The target is a GntR family transcriptional regulator from Micromonospora.

Target sequence: MPTPHYGQPRYRVIADELRQRIKGGVIPPGGLLPTESVLTAEFRASRGTIRQAIAVLRDEHLVVTEHGRGTYVNPHQHESRPGDGRETETRQRQVPADPEIAALFAVEAGTTLVEQQDVTRINGAVEAVVRAYRLRREKQ

Starting minibinder sequence: QPEEFVIIIDVPDEDGELEAFILKATVTDGRTTRRVIEPDEDRELDVYITFDGETLPIYVKVRDR

Structure prediction before any mutation:
Amino acid sequence: MPTPHYGQPRYRVIADELRQRIKGGVIPPGGLLPTESVLTAEFRASRGTIRQAIAVLRDEHLVVTEHGRGTYVNPHQHESRPGDGRETETRQRQVPADPEIAALFAVEAGTTLVEQQDVTRINGAVEAVVRAYRLRREKQ
Amino acid sequence: QPEEFVIIIDVPDEDGELEAFILKATVTDGRTTRRVIEPDEDRELDVYITFDGETLPIYVKVRDR
Repeated sequence: MPTPHYGQPRYRVIADELRQRIKGGVIPPGGLLPTESVLTAEFRASRGTIRQAIAVLRDEHLVVTEHGRGTYVNPHQHESRPGDGRETETRQRQVPADPEIAALFAVEAGTTLVEQQDVTRINGAVEAVVRAYRLRREKQ
Repeated sequence: QPEEFVIIIDVPDEDGELEAFILKATVTDGRTTRRVIEPDEDRELDVYITFDGETLPIYVKVRDR
């Protein structure tokens, strides 16, 4: 049967579905999308149609394609909207562990940690401050 | 090999005071498991962390009740 006279292009339907999975957390930030082979089988669509759908998501900055790694969800999607008043400032330092954090790592207070601090503001107002800690990595 | 992170998240409450959430996250082979330490409640909070570029991004979702 011919396509109905008011249907959306197939690549748009597929892009909408993948967008929903990304926004719903089924594929988390930094997570890999299924391969083109898997997607063509799942959606019963040509490789060209799948590539068009992914291109839509790439143009929206929801995914990134990288040679040798494939296509994955953009881990920075909250930072990429110019003009919406949202800014994130990131800094990284080495700091001595205070007693509470040291206890969570089961190390001595004063043990050197790597701290990454992200401050997100909307129109100058702090929306969130995130401090993430890890132990220093050692080679050998 | 598993890598452990401690994550402290400060979010303004209704009065503009910062409310702290403390999580411990473990990343193993690109998978993140996490445990909320304080407060001991579910709260939905989308936090996206890319640490050093060598670690897979840590996605933390603390569900709001």

All structures and effects on binding described here are computed predictions rather than measurements.

## Trial 1: I58L

The I58L variant's affinity probably stays level with the running best, here the starting design. Position 58, on the binder's fifth strand, makes no consistent target contact as either isoleucine or leucine, so the exchange has little to act on. I58 is retained.

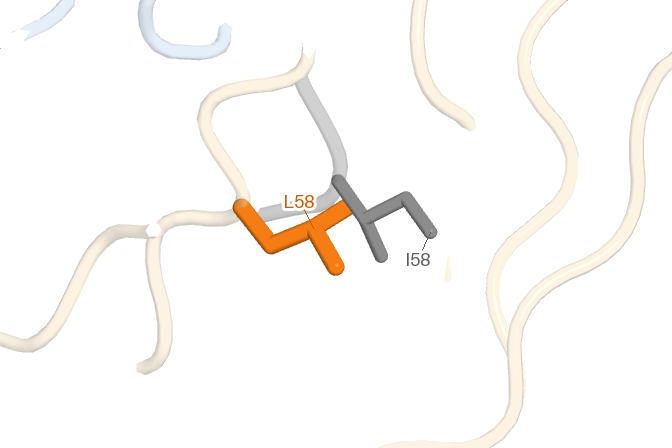
I58L, with no target residue near enough to draw; close-ups show the old side chain in gray, the new one in orange and target residues in blue. The close-ups each come from a single predicted structure, whose polar contacts are dashed; some don't hold up in repeat predictions, and the text doesn't count them.

## Trial 2: Y48H

For Y48H, the binding outlook is likely neutral. On the fourth strand, tyrosine rests against target P29 and H78, whereas the smaller histidine only grazes target H61. Binder I49 also leaves target A132. These contacts appear dispensable, but nothing is gained and Y48 stays.

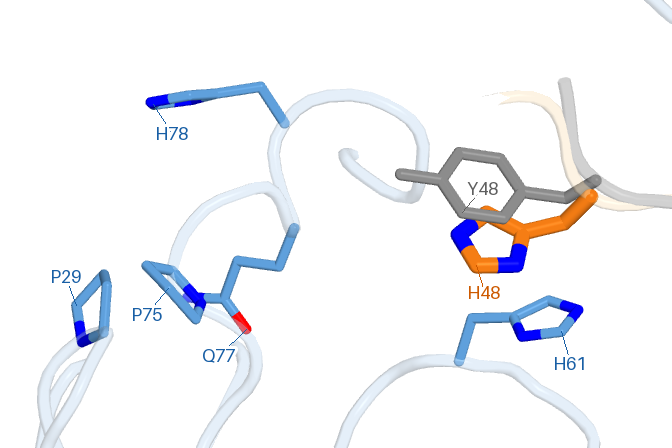
Y48H with target P29, H61, P75, Q77 and H78.

## Trial 3: E3N

Carrying E3N, the binder forms an interaction predicted to match that of the running best. The first-strand glutamate makes a salt bridge with target R137, which the uncharged asparagine merely brushes, and binder I49 again loses target A132. The ion pair seems to contribute little, as is common when water competes for the charges. The mutation is not adopted.

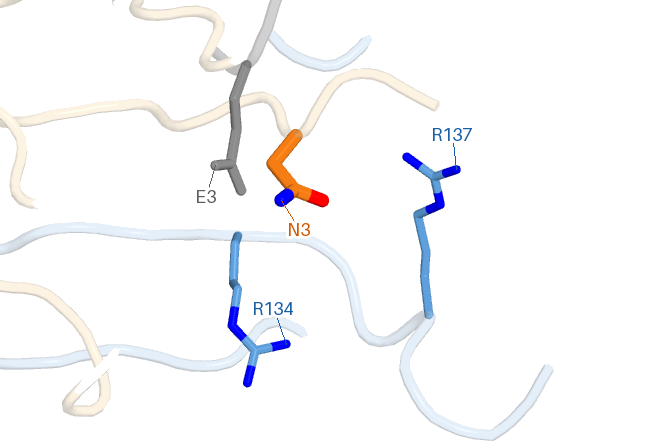
E3N with target R134 and R137.

## Trial 4: D10A

The D10A variant's predicted affinity is about that of the running best. Alanine gives up the salt bridge to target R131 but preserves the first strand's main-chain hydrogen bond with target V129. Binder V11 gains contact with target A128, while binder I8 loses target I101. Backbone pairing may matter more than charge here. D10 remains.

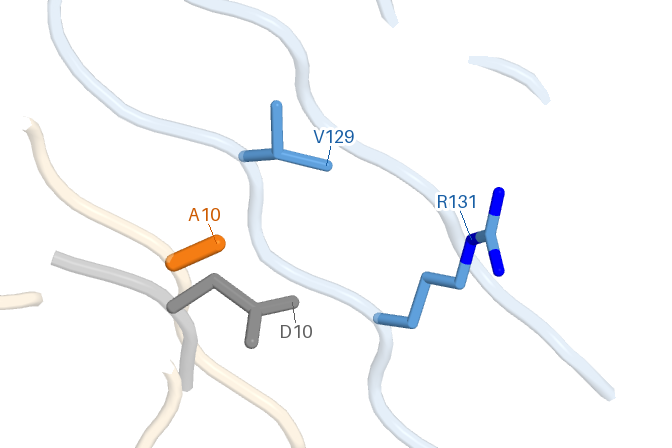
D10A with target V129 and R131.

## Trial 5: I7D, I9W and P12I

With I7D, I9W and P12I together, the predicted outlook is strongly negative. The original first-strand residues lie against target A132, V130 and E127, respectively, and the variant has no reliably modelled binding position. A charge facing alanine and a bulky indole facing valine could each disrupt a close nonpolar fit, although neither can be separated from the loss of proline. All three are discarded.

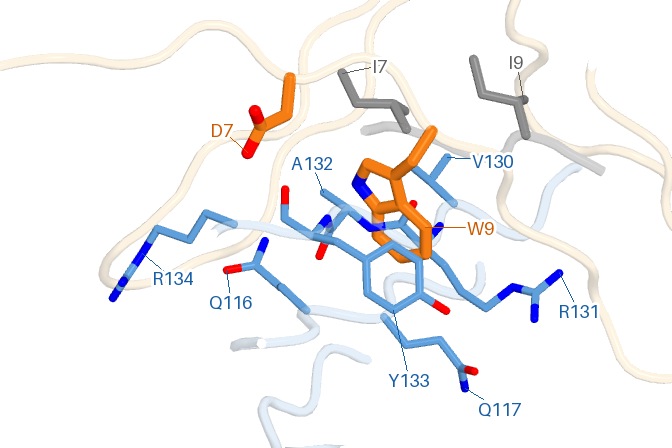
I9W and I7D, with the variant laid onto the earlier design's pose, beside target Q116, Q117 and V130 to R134.

## Trial 6: E4W

Carrying E4W, the binder is predicted to interact more weakly than the running best. The first-strand glutamate only skims target F105, Y133 and R134. Tryptophan settles against target L104 and F105, and binder D46 gains target H78. An aromatic ring would seem to suit this hydrophobic patch, so the contacts do not explain the decline. E4 is kept.

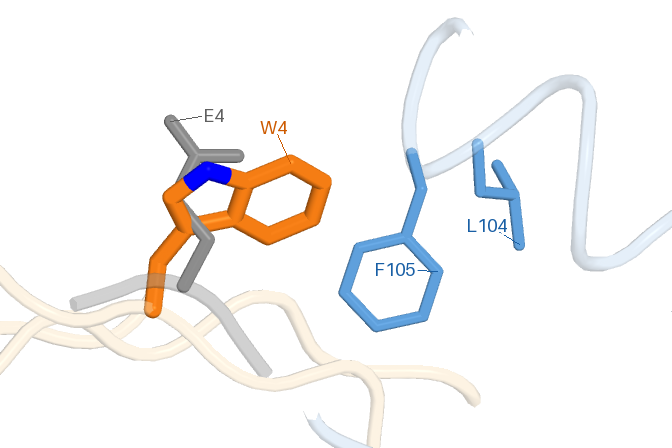
E4W with target L104 and F105.

## Trial 7: T50R

The T50R variant's affinity probably rises above the running best. On the fourth strand, the backbone of T50 hydrogen-bonds to target Q116, yet arginine has no persistent target contact. Instead, the binder shifts. Its E3 meets target R134, V11 meets target A128, and the backbone of E54 bonds to target Q92. Binder I37, V47 and Y48 lose target L104, V130 and H78, respectively. The benefit therefore appears indirect, arising from how the binder sits. T50R joins the running best.

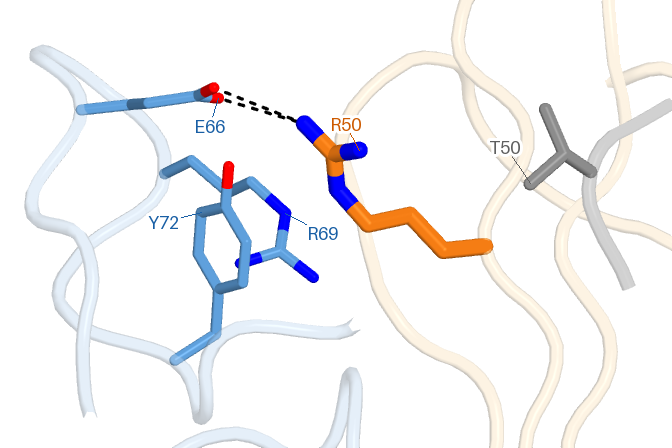
T50R, with the old binder laid onto the new pose, beside target E66, R69 and Y72.

## Trial 8: R34P, E44D and K61L

The binding outlook for R34P, E44D and K61L is likely negative. Positions 34 and 44 have no regular target contact before or after. On the fifth strand, K61 hydrogen-bonds to the backbone of target G24, which leucine cannot do with its side chain; it leans on target K23 instead. The binder moves, its I37 regaining target L104 while E3 and Y59 lose target R134 and R86. Proline might also distort the third strand, so the cause is unresolved. The set is rejected.

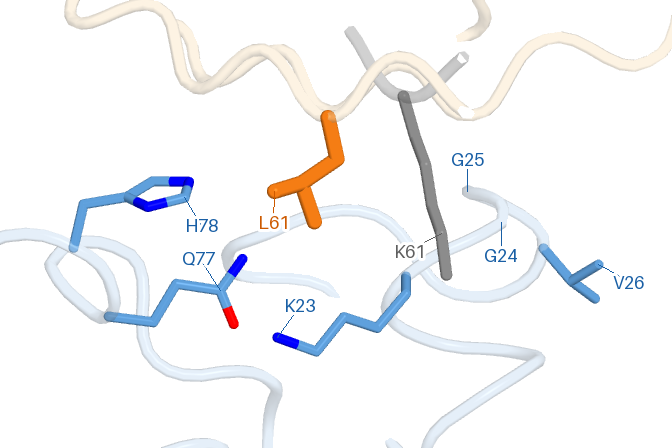
K61L with target K23, G24, G25, V26, Q77 and H78.

## Trial 9: I9V, G30K and F51E

Carrying I9V, G30K and F51E, the binder is expected to bind more weakly than the running best. Valine preserves the contact with target V130, and loop position 30 stays clear of the target. On the fourth strand, glutamate converts a glancing contact with target R134 and R137 into a salt bridge with R137. Binder E3 also pairs with target R134, while binder V11 and Y59 lose target A128 and R86. The added ion pairs may fail to offset reduced packing or the loss of a flexible glycine. None of these mutations is kept.

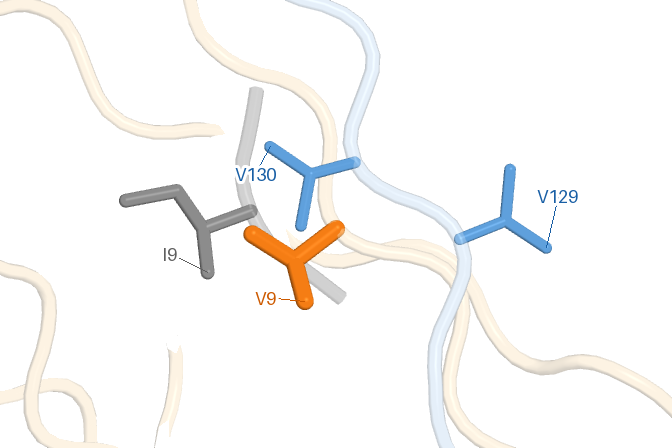
I9V with target V129 and V130.

## Trial 10: E4P, Y48F and I58L

With E4P, Y48F and I58L, affinity probably sinks below the running best. Proline contacts target F105, phenylalanine adds target P29 to tyrosine's contact with P28, and leucine preserves the contact that I58 now makes with target V130. Binder E3 and Y59 lose target R134 and R86. Proline could strain the first strand, but no mutation is isolated, and the earlier neutral result for I58L comes from another pose. The running best is unchanged.

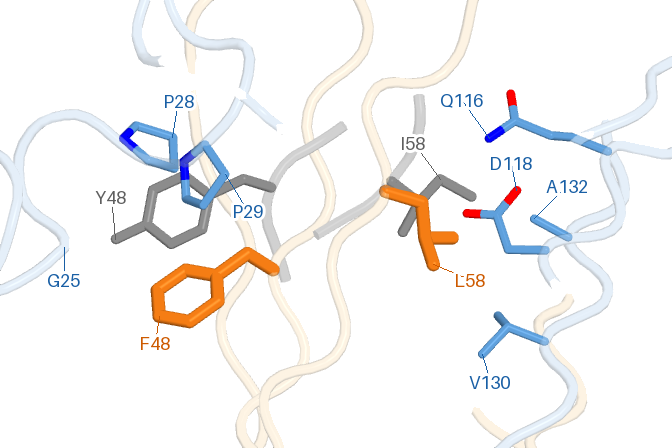
I58L and Y48F with target G25, P28, P29, Q116, D118, V130 and A132.

## Trial 11: D46V

For D46V, the computed binding outlook is sharply negative. The fourth-strand aspartate has no lasting target contact, whereas valine meets target Q77 and the binder shifts. Binder V47 returns to target V130, and the backbone bond to target Q116 passes from binder L56 to R50. Binder V11 and E54 lose target A128 and Q92. The new nonpolar contact may draw the binder out of the arrangement reached with T50R. D46 is retained.

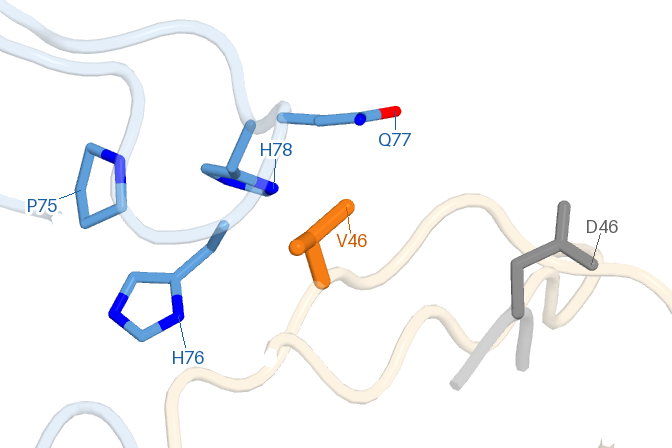
D46V, with the old binder laid onto the new pose, beside target P75, H76, Q77 and H78.

## Trial 12: R31Q, R50L and L56Q

Carrying R31Q, R50L and L56Q, the binder forms a weaker predicted interaction than the running best. Loop position 31 remains out of contact, while the backbone bond to target Q116 moves from position 56 to 50. As the pose shifts, binder I37, V47 and Y48 recover their starting contacts, and E3, E54 and I58 lose target R134, Q92 and V130. This reversal is consistent with R50 favoring the newer pose, though the accompanying mutations prevent a firm attribution. The set is dropped.

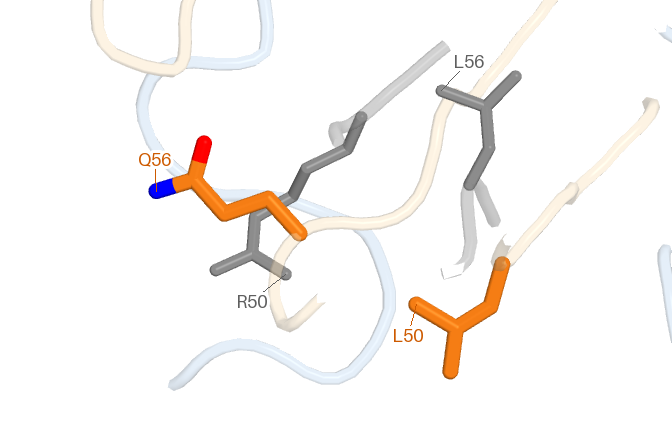
R50L and L56Q, with the old binder laid onto the new pose and no target residue near enough to draw.

## Trial 13: P12N

The P12N variant's affinity probably falls below the running best. Proline lies against target E127 at the far end of the first strand. Asparagine bonds to the backbone of target V126 and pairs its own main chain with E127. Despite these bonds, the binder shifts, and its E3, V11 and E54 lose target R134, A128 and Q92. Proline's rigidity may be worth more than extended strand pairing, and P12 stays.

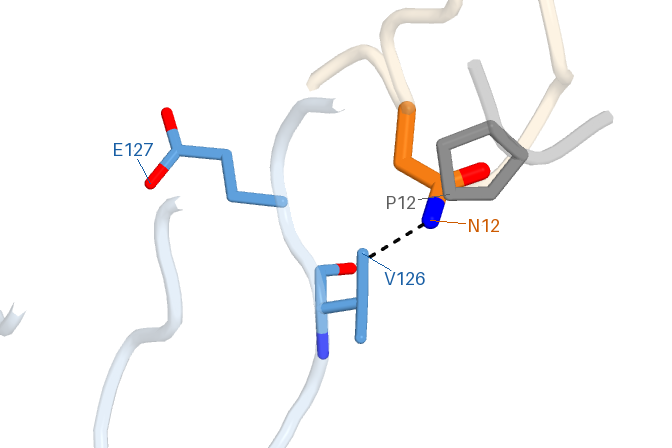
P12N with target V126 and E127.

## Trial 14: P12K

The outlook for P12K binding is likely negative. Lysine makes the same kinds of hydrogen bond as asparagine and also preserves packing against target E127, but binder V11 and Y59 lose target A128 and R86. That two different side chains both fall short supports the inference that proline usefully constrains the backbone here. P12 is again retained.

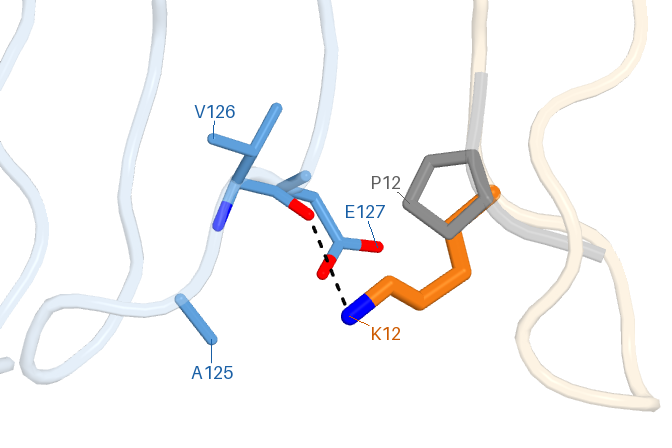
P12K with target A125, V126 and E127.

## Trial 15: I7V

Carrying I7V, the binder is predicted to bind about as well as the running best. Valine, also nonpolar and beta-branched, maintains the contact with target A132. Elsewhere, binder T32 bonds to the backbone of target G31, binder D52 approaches the like-charged target E66, and binder Y59 trades target R86 for P75. Binder V11 loses target A128, so that loss alone need not be costly. I7 remains.

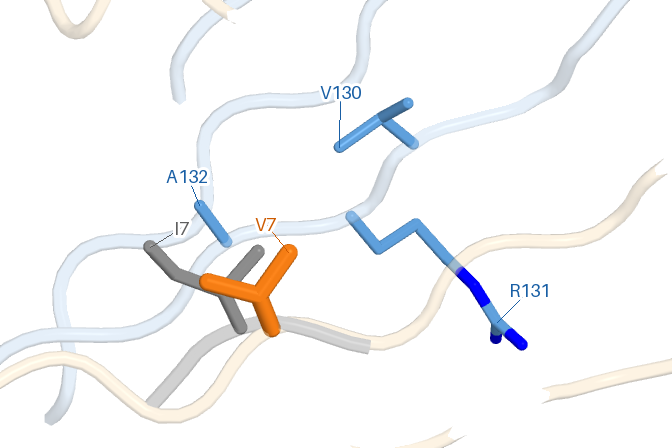
I7V with target V130, R131 and A132.

## Trial 16: E41P, P57S and V62I

With E41P, P57S and V62I, affinity probably climbs above the running best. Loop position 41 stays away from the target. On the fifth strand, serine gives up proline's faint contact with target Q116, and I62 just reaches target E127. Binder E4 and L56 gain packing against target F105 and Q116, while E54 and Y59 lose target Q92 and R86. Stiffening a loop and removing proline from a strand could both help the binder's own fold, but their contributions cannot be separated. All three are carried forward.

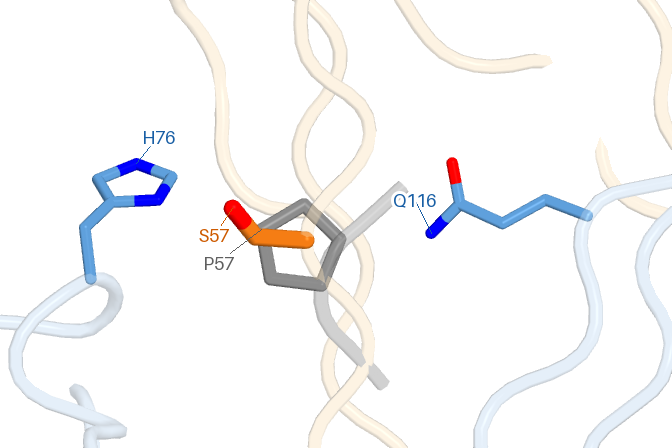
P57S with target H76 and Q116.

## Trial 17: V60L

For V60L, the binding outlook is likely neutral. The fifth-strand valine lightly touches target R86 and V130, and the longer leucine sits more fully against V130. Binder K61 meanwhile loses its bond to the backbone of target G24. These changes may cancel, or both may be minor. V60 is kept.

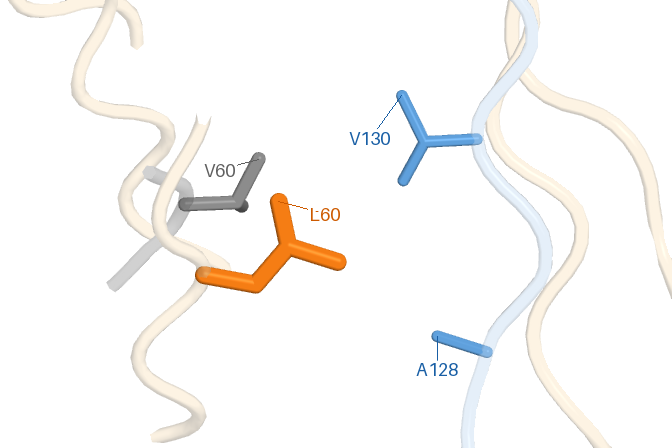
V60L with target A128 and V130.

## Trial 18: E3K, F5I and I8T

Carrying E3K, F5I and I8T, the binder forms an interaction expected to match that of the running best, though in a different pose. Position 3 leaves target R134 and R137, where lysine would meet like charges, to bond with the backbone of target A103 and contact L104. Position 5 moves from target R134 to I101. Position 8 loses packing on target Y133 and main-chain pairing with R131, although its backbone still bonds to that residue. This alternative arrangement offers no predicted advantage and is not adopted.

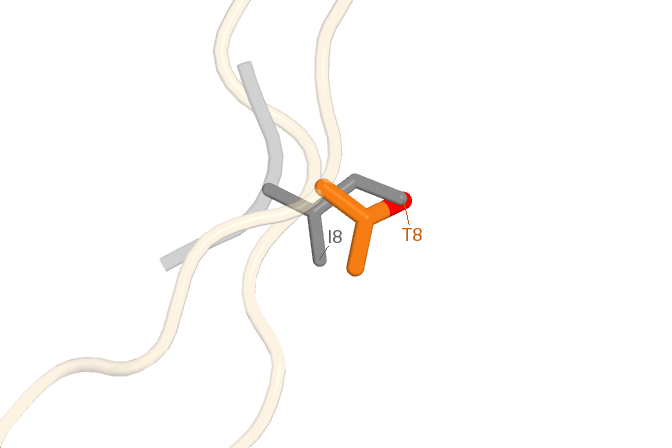
I8T, with the old binder laid onto the new pose and no target residue near enough to draw.

## The final design

The best design overall carries E41P, T50R, P57S and V62I. It is predicted to bind far better than the starting design, with a confidently modelled interface.

Final sequence: QPEEFVIIIDVPDEDGELEAFILKATVTDGRTTRRVIEPDPDRELDVYIRFDGETLSIYVKIRDR

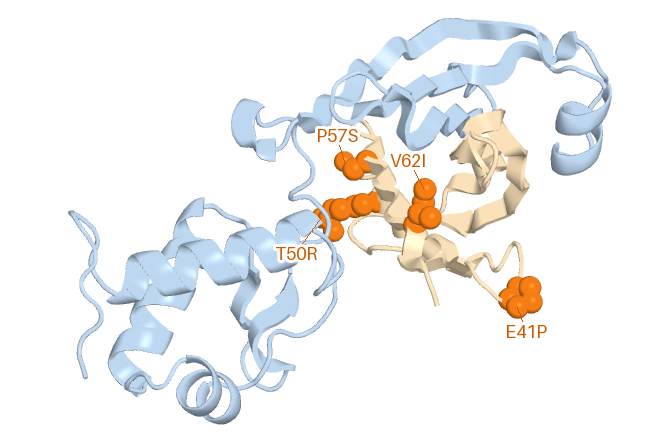
The final complex, with the target in pale blue, the binder in pale orange and side chains that differ from the start as orange spheres.

The predictions favor a binder whose first strand pairs with the target's strand, joining binder V6, I8 and D10 to target Y133, R131 and V129 through their backbones. Compact nonpolar side chains suit this surface: binder V6 meets target L104 and F105, I7 meets A132, I8 meets Y133, I9 meets V130 and V11 meets A128. Valine also serves at position 7, while proline is preferred at position 12, beside target E127.

Around this core, binder L56 and I58 lie against target Q116 and V130. The aromatic F5 and F51 meet target R134, and Y48 and Y59 cover target P28, P29 and H78. Binder K24 and K61 bond to the backbones of target L104 and G24. The salt bridges from binder E3 and D10 each appear dispensable in the starting design. Arginine at position 50 and the combination of P41, S57 and I62 are favored despite making little direct contact, plausibly through their effects on pose and fold.

The predictions disfavor tryptophan at binder position 4, asparagine or lysine at 12 and especially valine at 46, as well as the combination of a charge at 7, a bulky ring at 9 and isoleucine at 12. Several of these variants add contacts, so a new contact is best judged by whether the strand pairing and the placement of the whole binder survive it.